# Designing a nanobody against a Dabb family protein

The target is a Dabb family protein from Chitinophagaceae, or possibly one domain of it. The nanobody approaches a site where a helix lies beside beta strands, presenting aromatic, aliphatic and acidic side chains.

Target sequence: MKKTAYIFSLFASIVFANNLSAQTGSPLHLLRHIVIITFKTDSSGDSIKALDDTYTALSKSSLVKDFELGVNVSARDTALVKHVYVTTFASKDDMKGYSKNPEYARLFKLSLPIADDVTVVDYWVNK

Starting nanobody: QVQLVESGGGLVQAGGSLKVSCAASGRNFKLIFMAWFRQAPGKEREFVSGIFIDGYAEYADSVKGRFTISRDNTKNTVSLQMDSLKPEDTAVYYCAALPKLPDDVYSVKEYPYWGQGTQVTVSS

Here is the predicted structure of the unmutated complex.
Amino acid sequence: MKKTAYIFSLFASIVFANNLSAQTGSPLHLLRHIVIITFKTDSSGDSIKALDDTYTALSKSSLVKDFELGVNVSARDTALVKHVYVTTFASKDDMKGYSKNPEYARLFKLSLPIADDVTVVDYWVNK
Amino acid sequence: QVQLVESGGGLVQAGGSLKVSCAASGRNFKLIFMAWFRQAPGKEREFVSGIFIDGYAEYADSVKGRFTISRDNTKNTVSLQMDSLKPEDTAVYYCAALPKLPDDVYSVKEYPYWGQGTQVTVSS
């Protein structure tokens, strides 16, 4: 129990000292895959929740390093429901492997009837 | 408006591999779905593979396990890696793109943008 103080110290050291070398033999960069879905105004909350739940279930893949689901609160989109799904991978190959999961087809099927627009942003993060 | 240009077609022996690529160009465009269709002489143009903007890929049954589609959203390119090629894969391969959410990705009529095609010939 025990380890709260050194965990904070170790975390700070790991973030600062190990961003360049902690992944021996692996790239130090992470790949952020961001999917932004603007929902049709007549989409049901249940249908949107089903899509969110499917993203959350897929995020448990061993290929996923981190996952975050956000709901847009920007004032400029007052009439629109918009969700942001941020999935982090160690490599492009891991992202490709993630998209081959049979459950990934469910995201496509669930999004088609309720999405008005989809935007994807991929970028490398050096941490 | 969007222009699609295919490349990488050619002649290959059965069992061989080939990669075709398609580059999209233009201004102020987003391609929600990109696809490859093919047309053999005397046949209808048929769906081969397509890829959604998030990376989800669909394949025709006849090419599953042999063909791999990928896209690069930064470069607006789509590629089709074709392995274990058969003479029946011989066709003109067309790149197609859809700027909106698809209703029926298998239908030629869904796609407003098409390339000129690239010939793939698989010899016995």
């Amino acid at each position: 129990m025990k380890k709260t103080a050194y965990i904070f110290s170790l975390f700070a050291s790991i973030v600062f000292a190990n961003n360049l070398s902690a992944q021996t033999g692996s790239p130090l960069h992470l790949l952020r895959h961001i999917v932004i879905i603007t929902f049709k105004t007549d989409s049901s909350g249940d249908s949107i929740k089903a899509l969110d739940d499917t993203y959350t279930a897929l995020s448990k893949s061993s290929l996923v390093k981190d996952f975050e689901l956000g709901v847009n609160v920007s004032a400029r989109d007052t009439a629109l429901v918009k969700h942001v799904y941020v999935t982090t991978f160690a490599s492009k190959d891991d992202m490709k492997g993630y998209s081959k999961n049979p459950e990934y087809a469910r995201l496509f099927k669930l999004s088609l009837p309720i999405a008005d627009d989809v935007t994807v942003v991929d970028y490398w993060v050096n941490k | 408006q969007v222009q699609l240009v295919e490349s990488g077609g050619g002649l290959v022996q059965a069992g061989g591999s080939l990669k075709v690529s398609c580059a999209a160009s233009g201004r102020n465009f987003k391609l929600i779905f990109m696809a490859w269709f093919r047309q053999a002489p005397g046949k209808e143009r048929e769906f081969v593979s397509g890829i959604f903007i998030d990376g989800y890929a669909e394949y025709a049954d006849s090419v599953k396990g042999r063909f791999t589609i990928s896209r690069d959203n930064t470069k607006n390119t789509v590629s089709l890696q074709m392995d274990s090629l058969k003479p029946e894969d011989t066709a003109v391969y067309y790149c197609a793109a859809l700027p909106k959410l698809p209703d029926d990705v298998y239908s030629v009529k869904e796609y407003p943008y098409w390339g000129q095609g690239t010939q793939v010939t698989v010899s016995s």

All structures and changes in binding described here are computed predictions rather than measurements. Residues are numbered sequentially along each chain, without an antibody numbering scheme, and CDR1, CDR2 and CDR3 are the nanobody's binding loops. Each trial builds on the best design so far and is compared with it.

## Phe52→Ser + Gly55→Gln

In CDR2, Phe52 rests on target Phe108, while Gly55 grazes target Ser99 and Tyr104. What happens when they become serine and glutamine?

Predicted affinity falls sharply, and the starting design stays. Both positions keep their partners, but the nanobody shifts: its Asp54 loses packing and a hydrogen bond with target Tyr104, and CDR3 contacts rearrange. The looser hold on the helix may explain the loss.

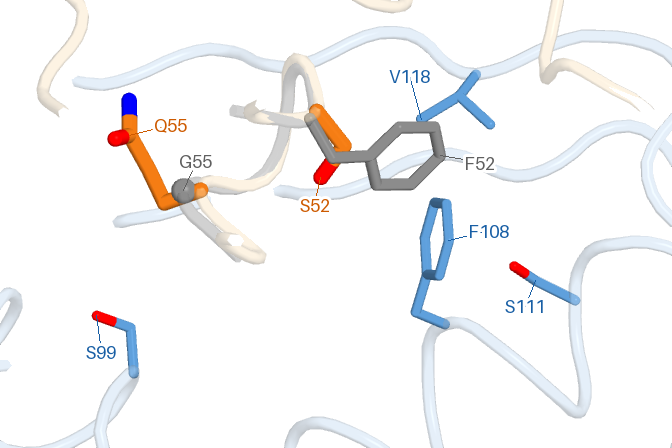
Phe52→Ser + Gly55→Gln, with old side chains in gray, new ones in orange, and target Ser99, Phe108, Sr111 and Val118 in blue. In every panel, a dashed line is a polar contact in that particular model; only those that persist from model to model count as bonds in the text.

## Phe33→Leu + Tyr56→Trp

Phe33 in CDR1 and Tyr56 in CDR2 both lean on target Phe108, and Tyr56 also covers target Tyr104 and Ala105. How do leucine and tryptophan fare in their places?

The pair is predicted to diminish binding greatly and is dropped. No reliable bound arrangement emerges. Shrinking one side chain while enlarging the other may spoil the fit around the target's Phe108.

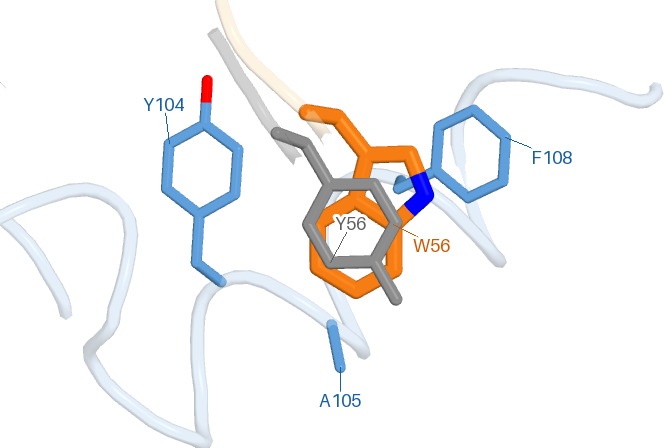
Tyr56→Trp beside target Tyr104, Ala105 and Phe108.

## Glu58→Tyr + Pro102→Leu

Glu58 in CDR2 only brushes target Phe108, and Pro102 in CDR3 sits against target Leu112. What do tyrosine and leucine do here?

Together they are predicted to be very harmful, so neither is kept. The nanobody's placement becomes uncertain, leaving no contacts to show which change is responsible.

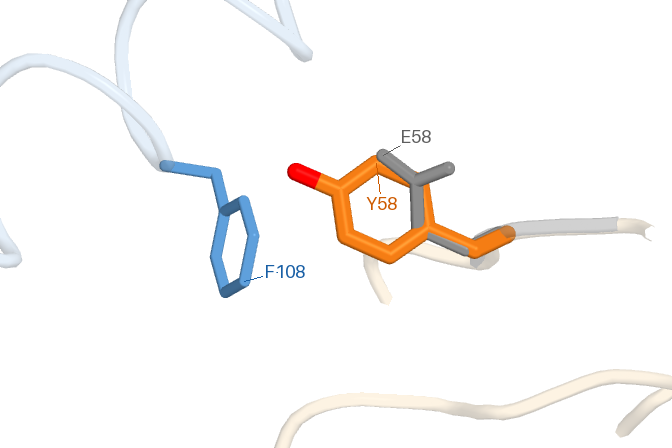
Glu58→Tyr near target Phe108, overlaid on the earlier pose.

## Lys30→Trp + Ile53→Met

Lys30 in CDR1 forms a salt bridge with target Asp117 and hydrogen bonds to target Thr119 and the Val118 backbone. Ile53 in CDR2 lies against target Val118 and Val120. What if they become tryptophan and methionine?

Predicted binding drops steeply, with no dependable pose, and the pair is discarded. Tryptophan cannot supply lysine's positive charge, a plausible cause, though methionine may also fit the strand poorly.

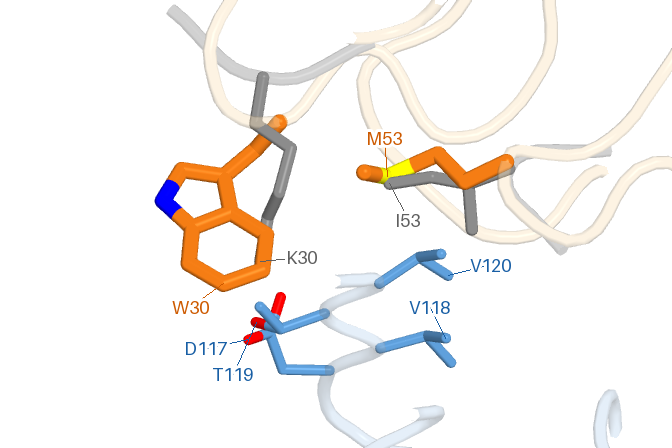
Lys30→Trp + Ile53→Met on the earlier pose, along target Asp117 to Val120.

## Asp103→Lys

Asp103 in CDR3 has no lasting contact with the target. Does reversing its charge with lysine matter?

The change is predicted to be strongly harmful, and aspartate stays. The complex cannot be modelled with confidence, and the contacts offer no explanation. An effect on the loop's shape is one possibility.

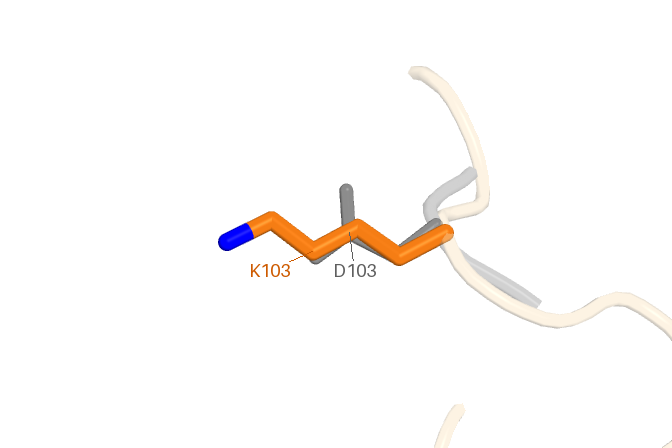
Asp103→Lys on the earlier pose, with no target residue near enough to draw.

## Phe52→Ile + Asp54→Tyr

In CDR2, Phe52 contacts target Phe108, while Asp54 packs against target Tyr104 and hydrogen bonds with it. What follows from isoleucine at 52 and tyrosine at 54?

Predicted affinity rises, making this the best design so far. Ile52 still meets target Phe108. Tyr54 keeps the packing and backbone hydrogen bond with target Tyr104, loses aspartate's other bond to it, and adds packing on target Val35 and a hydrogen bond to Ser111. Its ring probably fills hydrophobic space between helix and strand, although the two changes are not tested separately.

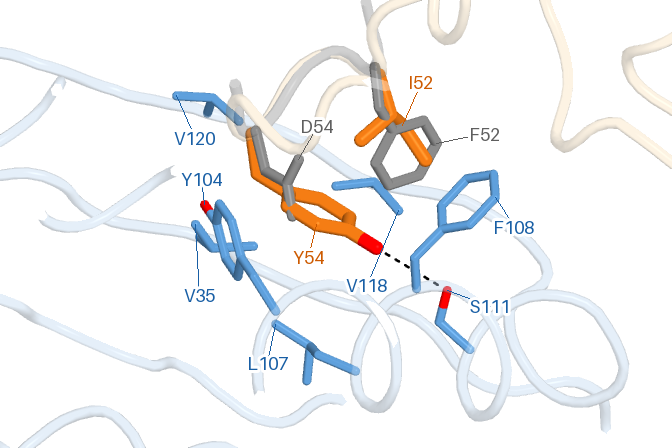
Phe52→Ile + Asp54→Tyr among target Val35, Tyr104, Phe108 and Ser111.

## Asp103→Lys, with Ile52 and Tyr54 in place

The binder's Asp103 still has no steady partner on the target. How does lysine fare now that CDR2 has changed?

Again it is predicted to diminish binding severely, and it is set aside. No trustworthy pose results, which suggests that the new CDR2 contacts cannot offset whatever lysine disturbs.

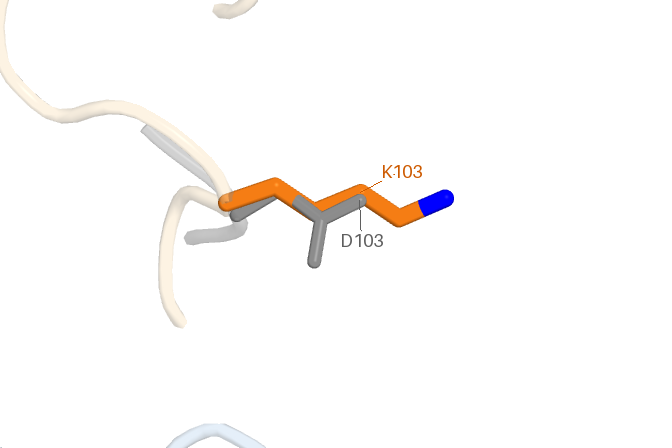
Asp103→Lys overlaid on the earlier pose, with no target residue in drawing range.

## Tyr54→Trp + Tyr56→Trp

The binder's Tyr54 touches target Val35, Tyr104 and Ser111, and its Tyr56 lies across target Tyr104, Ala105 and Phe108. What if both become tryptophan?

Predicted affinity plunges, and both tyrosines remain. The variant has no well-defined placement. Its larger rings may crowd the helix, and tryptophan has no hydroxyl to offer the target's Ser111.

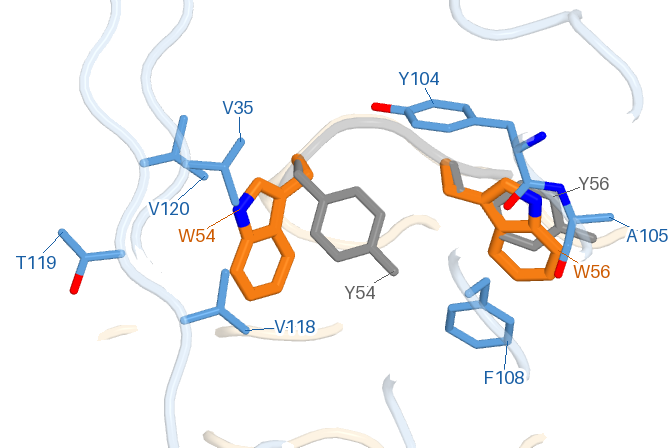
Tyr54→Trp + Tyr56→Trp on the earlier pose, near target Val35, Tyr104, Ala105 and Phe108.

## Ile53→Leu + Tyr54→Asp

The binder's Ile53 covers target Val118 and Val120, while its Tyr54 spans target Val35, Tyr104 and Ser111. How does leucine combine with a return to aspartate?

The combination is predicted to be very harmful and is not retained. No convincing complex forms in the model. Trading a ring for a charge in hydrophobic surroundings is probably costly, but the starting design accommodates Asp54, so its neighbours at 52 and 53 may matter too.

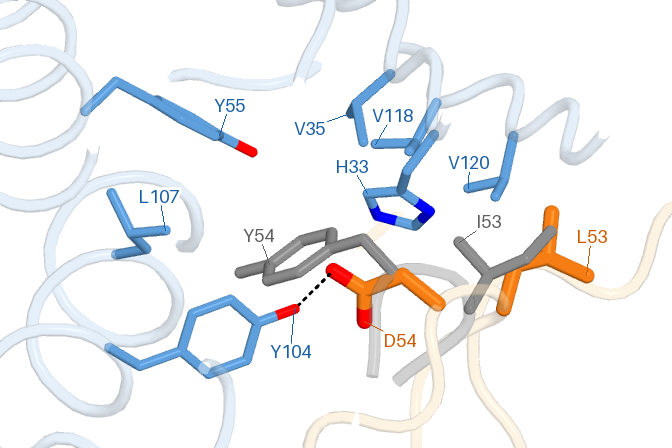
Ile53→Leu + Tyr54→Asp with target Val35, Tyr104, Val118 and Val120.

## Ile52→Tyr

The binder's Ile52 sits against target Phe108. What does tyrosine do there?

Modelled binding weakens greatly, the pose is uncertain, and isoleucine stays. Phenylalanine occupies this position in the starting design, so the trouble may be the added hydroxyl, or a lack of room for a ring alongside the binder's Tyr54.

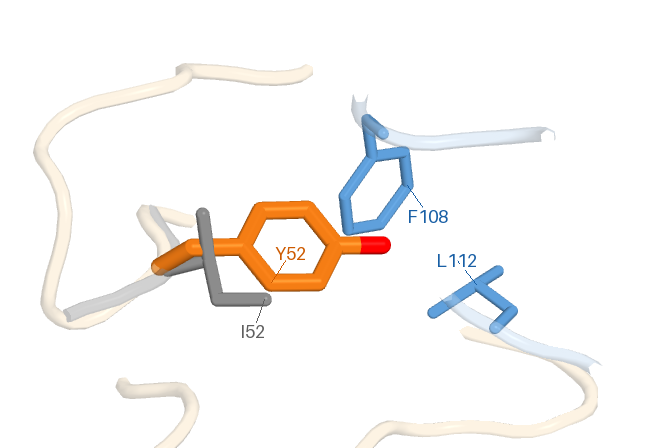
Ile52→Tyr on the earlier pose, beside target Phe108 and Leu112.

## Tyr54→Trp + Glu58→Gly

In CDR2, Tyr54 engages target Val35, Tyr104 and Ser111, whereas Glu58 now has no stable target contact. What comes of tryptophan and glycine?

Predicted affinity falls a long way, and the pair is dropped. As in the other Trp54 variant, no reliable pose appears. That hints at a space ill suited to tryptophan, though glycine could also loosen the binder's backbone.

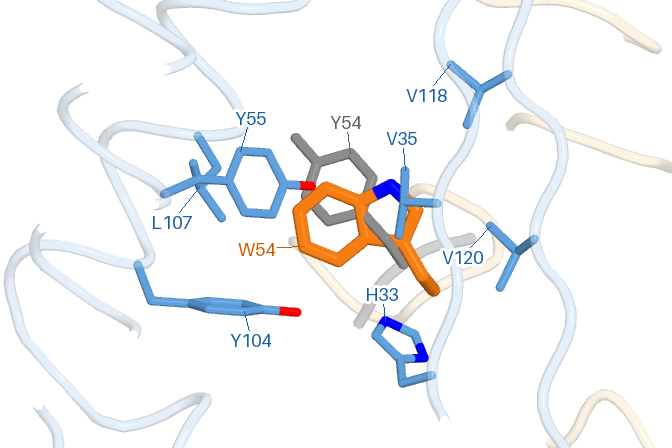
Tyr54→Trp among target His33, Val35, Tyr104 and Leu107.

## Ile52→Asn + Ile53→Val

The binder's Ile52 meets target Phe108, and its Ile53 meets target Val118 and Val120. How do polar asparagine and smaller valine compare?

They are predicted to diminish binding heavily, so both isoleucines stay. The bound arrangement is unresolved, perhaps because both changes remove nonpolar surface facing a hydrophobic patch.

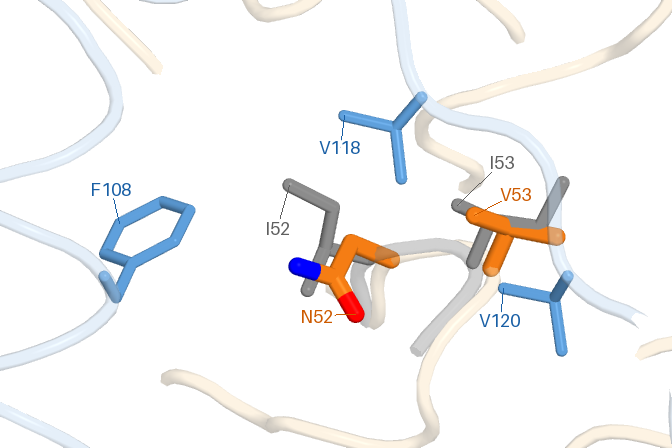
Ile52→Asn + Ile53→Val on the earlier pose, with target Phe108, Val118 and Val120.

## Ile32→Tyr + Tyr56→Asn

Ile32 in CDR1 skims target Asp117 and Val118, while the binder's Tyr56 rests on target Tyr104, Ala105 and Phe108. What if they become tyrosine and asparagine?

A large loss of binding is predicted, without a dependable pose, and neither change is kept. Asparagine probably covers too little of the helix, and tyrosine may be too bulky at 32.

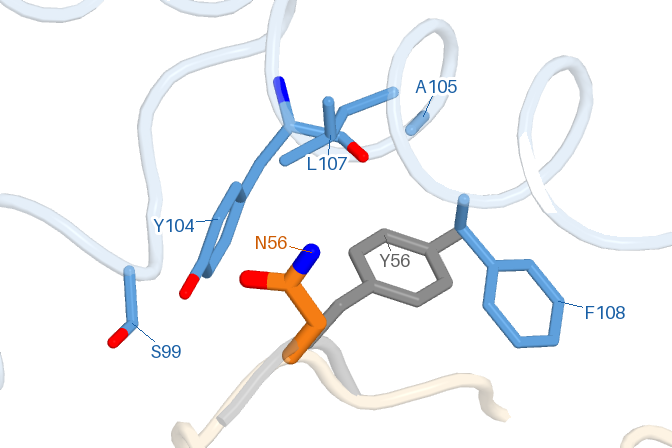
Tyr56→Asn on the earlier pose, facing target Tyr104, Ala105 and Phe108.

## Lys30→Val + Tyr56→Arg

The binder's Lys30 bonds with target Asp117, Val118 and Thr119, and its Tyr56 lies along the target helix. What is the effect of valine at 30 and arginine at 56?

This pair is predicted to be highly harmful and is discarded. The nanobody cannot be placed reliably. Valine cannot make lysine's salt bridge, and arginine puts a charge where a ring lay, so either could be the cause.

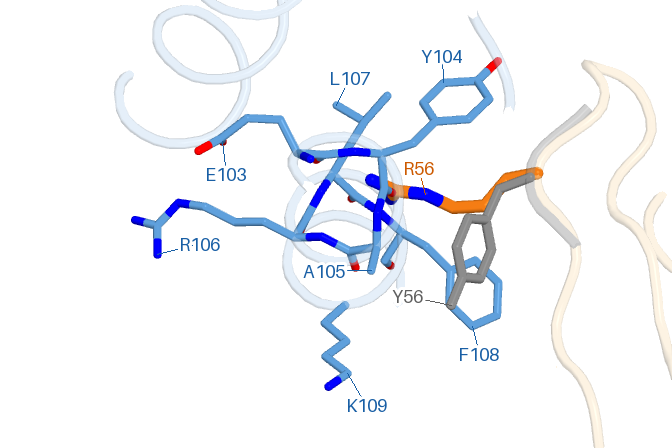
Tyr56→Arg on the earlier pose, along target Glu103 to Lys109.

## Pro102→Thr + Asp103→Lys

In CDR3, Pro102 presses on target Leu112, and Asp103 has no steady target contact. What happens with threonine and lysine together?

The pair is predicted to boost binding and is carried forward. Thr102 only grazes target Leu112, while Lys103 settles against target Pro113. Elsewhere, the binder's Leu101 leaves target Ala115, Asp116 and Val118, and its Ile32 closes in on target Asp117 and Val118.

Lys103 alone is predicted to be very harmful in this same background, so its effect depends on its neighbour. Replacing rigid proline may let the loop adopt a shape that suits lysine. Threonine's effect alone is untested.

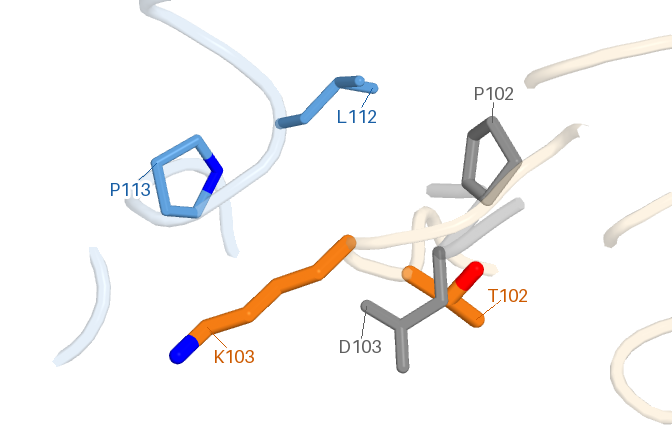
Pro102→Thr + Asp103→Lys beside target Leu112 and Pro113.

## Lys30→Glu

The binder's Lys30 pairs with target Asp117 and hydrogen bonds to target Thr119 and the Val118 backbone. What does glutamate's opposite charge do?

Predicted affinity falls sharply, and lysine stays. Glu30 loses the salt bridge and hydrogen bonds, merely brushing target Val118, Thr119 and Val120. It is probably repelled by the target's Asp117, and it cannot donate hydrogen bonds as lysine does.

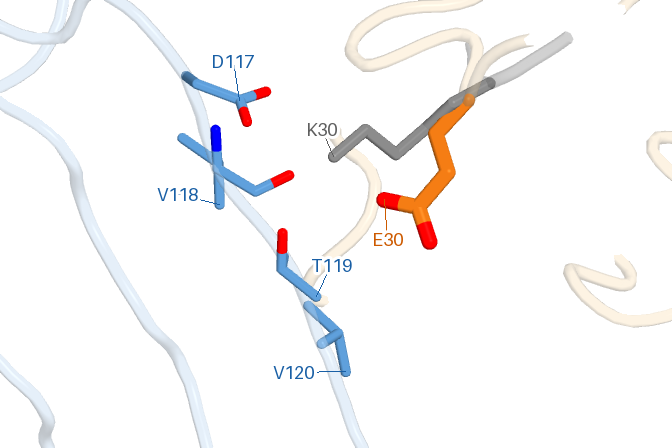
Lys30→Glu with target Asp117, Val118, Thr119 and Val120.

## Ile32→Leu

Ile32 in CDR1 now rests against target Asp117 and Val118. Does its isomer leucine make a difference?

The change is predicted to be helpful and joins the best design so far. Leu32 packs against target Val118 alone. Meanwhile, the binder's Tyr54 gains a backbone hydrogen bond with target His33, and its Val105 reaches target Leu112. Moving the side chain's branch point may let the whole interface seat more closely.

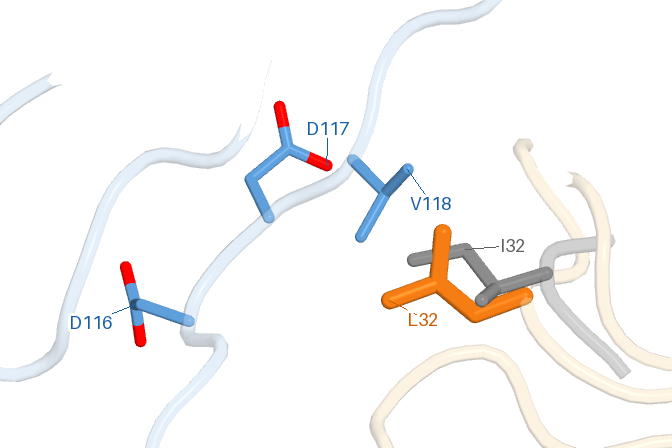
Ile32→Leu near target Asp116, Asp117 and Val118.

## Tyr54→Asp + Thr102→Gly

The binder's Tyr54 now contacts target His33, Val35, Tyr104, Leu107 and Ser111, while its Thr102 lightly touches target Leu112. What if they become aspartate and glycine?

Binding is predicted to diminish greatly, with no credible pose, and the pair is dropped. Losing the ring likely leaves a gap between helix and strands, and glycine may make CDR3 too flexible.

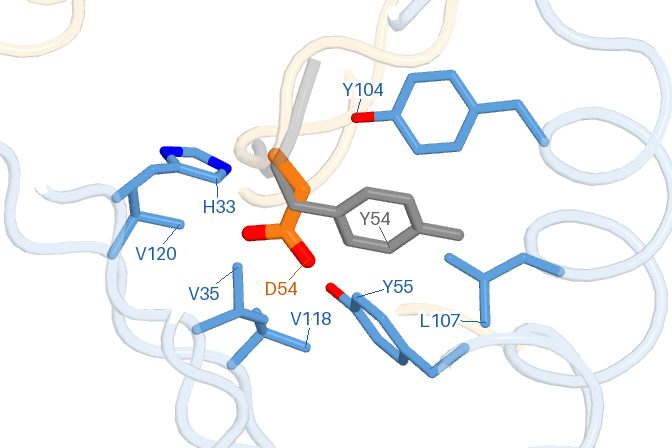
Tyr54→Asp on the earlier pose, among target His33, Val35, Tyr104 and Leu107.

## What does this target want from a binder?

The best design overall carries Ile32→Leu + Phe52→Ile + Asp54→Tyr + Pro102→Thr + Asp103→Lys. Its predicted binding is far better than the starting design's, and its interface is modelled with confidence.

Final sequence: QVQLVESGGGLVQAGGSLKVSCAASGRNFKLLFMAWFRQAPGKEREFVSGIIIYGYAEYADSVKGRFTISRDNTKNTVSLQMDSLKPEDTAVYYCAALPKLTKDVYSVKEYPYWGQGTQVTVSS

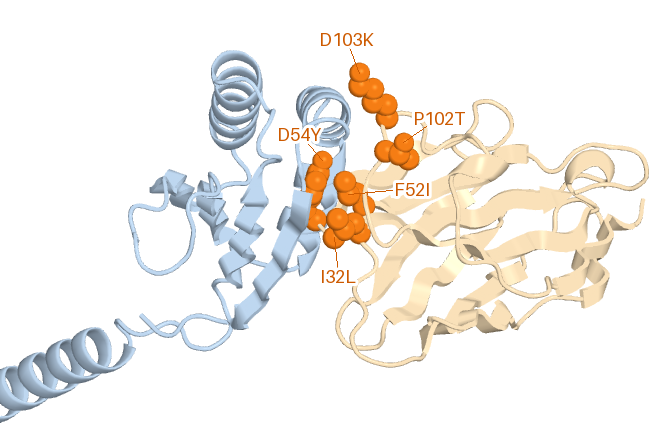
The whole final complex, with the target in pale blue, the binder in pale orange, and side chains that differ from the start as orange spheres.

Along the target's strand, the predictions favor a positive hydrogen bond donor, the binder's Lys30, facing target Asp117, Val118 and Thr119. Beside it, aliphatic Leu32 and Ile53 cover target Val118, with Ile53 also reaching Val120. On the helix, they favor the binder's Phe33, Ile52 and Tyr56 gathered around target Phe108, and Tyr54 bridging helix and strands with both a ring and hydrogen bonds.

In CDR3, they favor Thr102 and Lys103 as a pair. In the final model, Lys103 lies on target Pro113, the binder's Leu101 and Val105 meet target Leu112, and its Lys100 hydrogen bonds to the backbone of target Asp116.

The clearest things to avoid in the binder, each predicted to be harmful as a single change, are glutamate at 30, tyrosine at 52, and lysine at 103 while proline remains at 102. Paired changes also argue, less directly, against uncharged residues at 30, small polar ones at 52, tryptophan or aspartate at 54, and replacing Ile53 or Tyr56.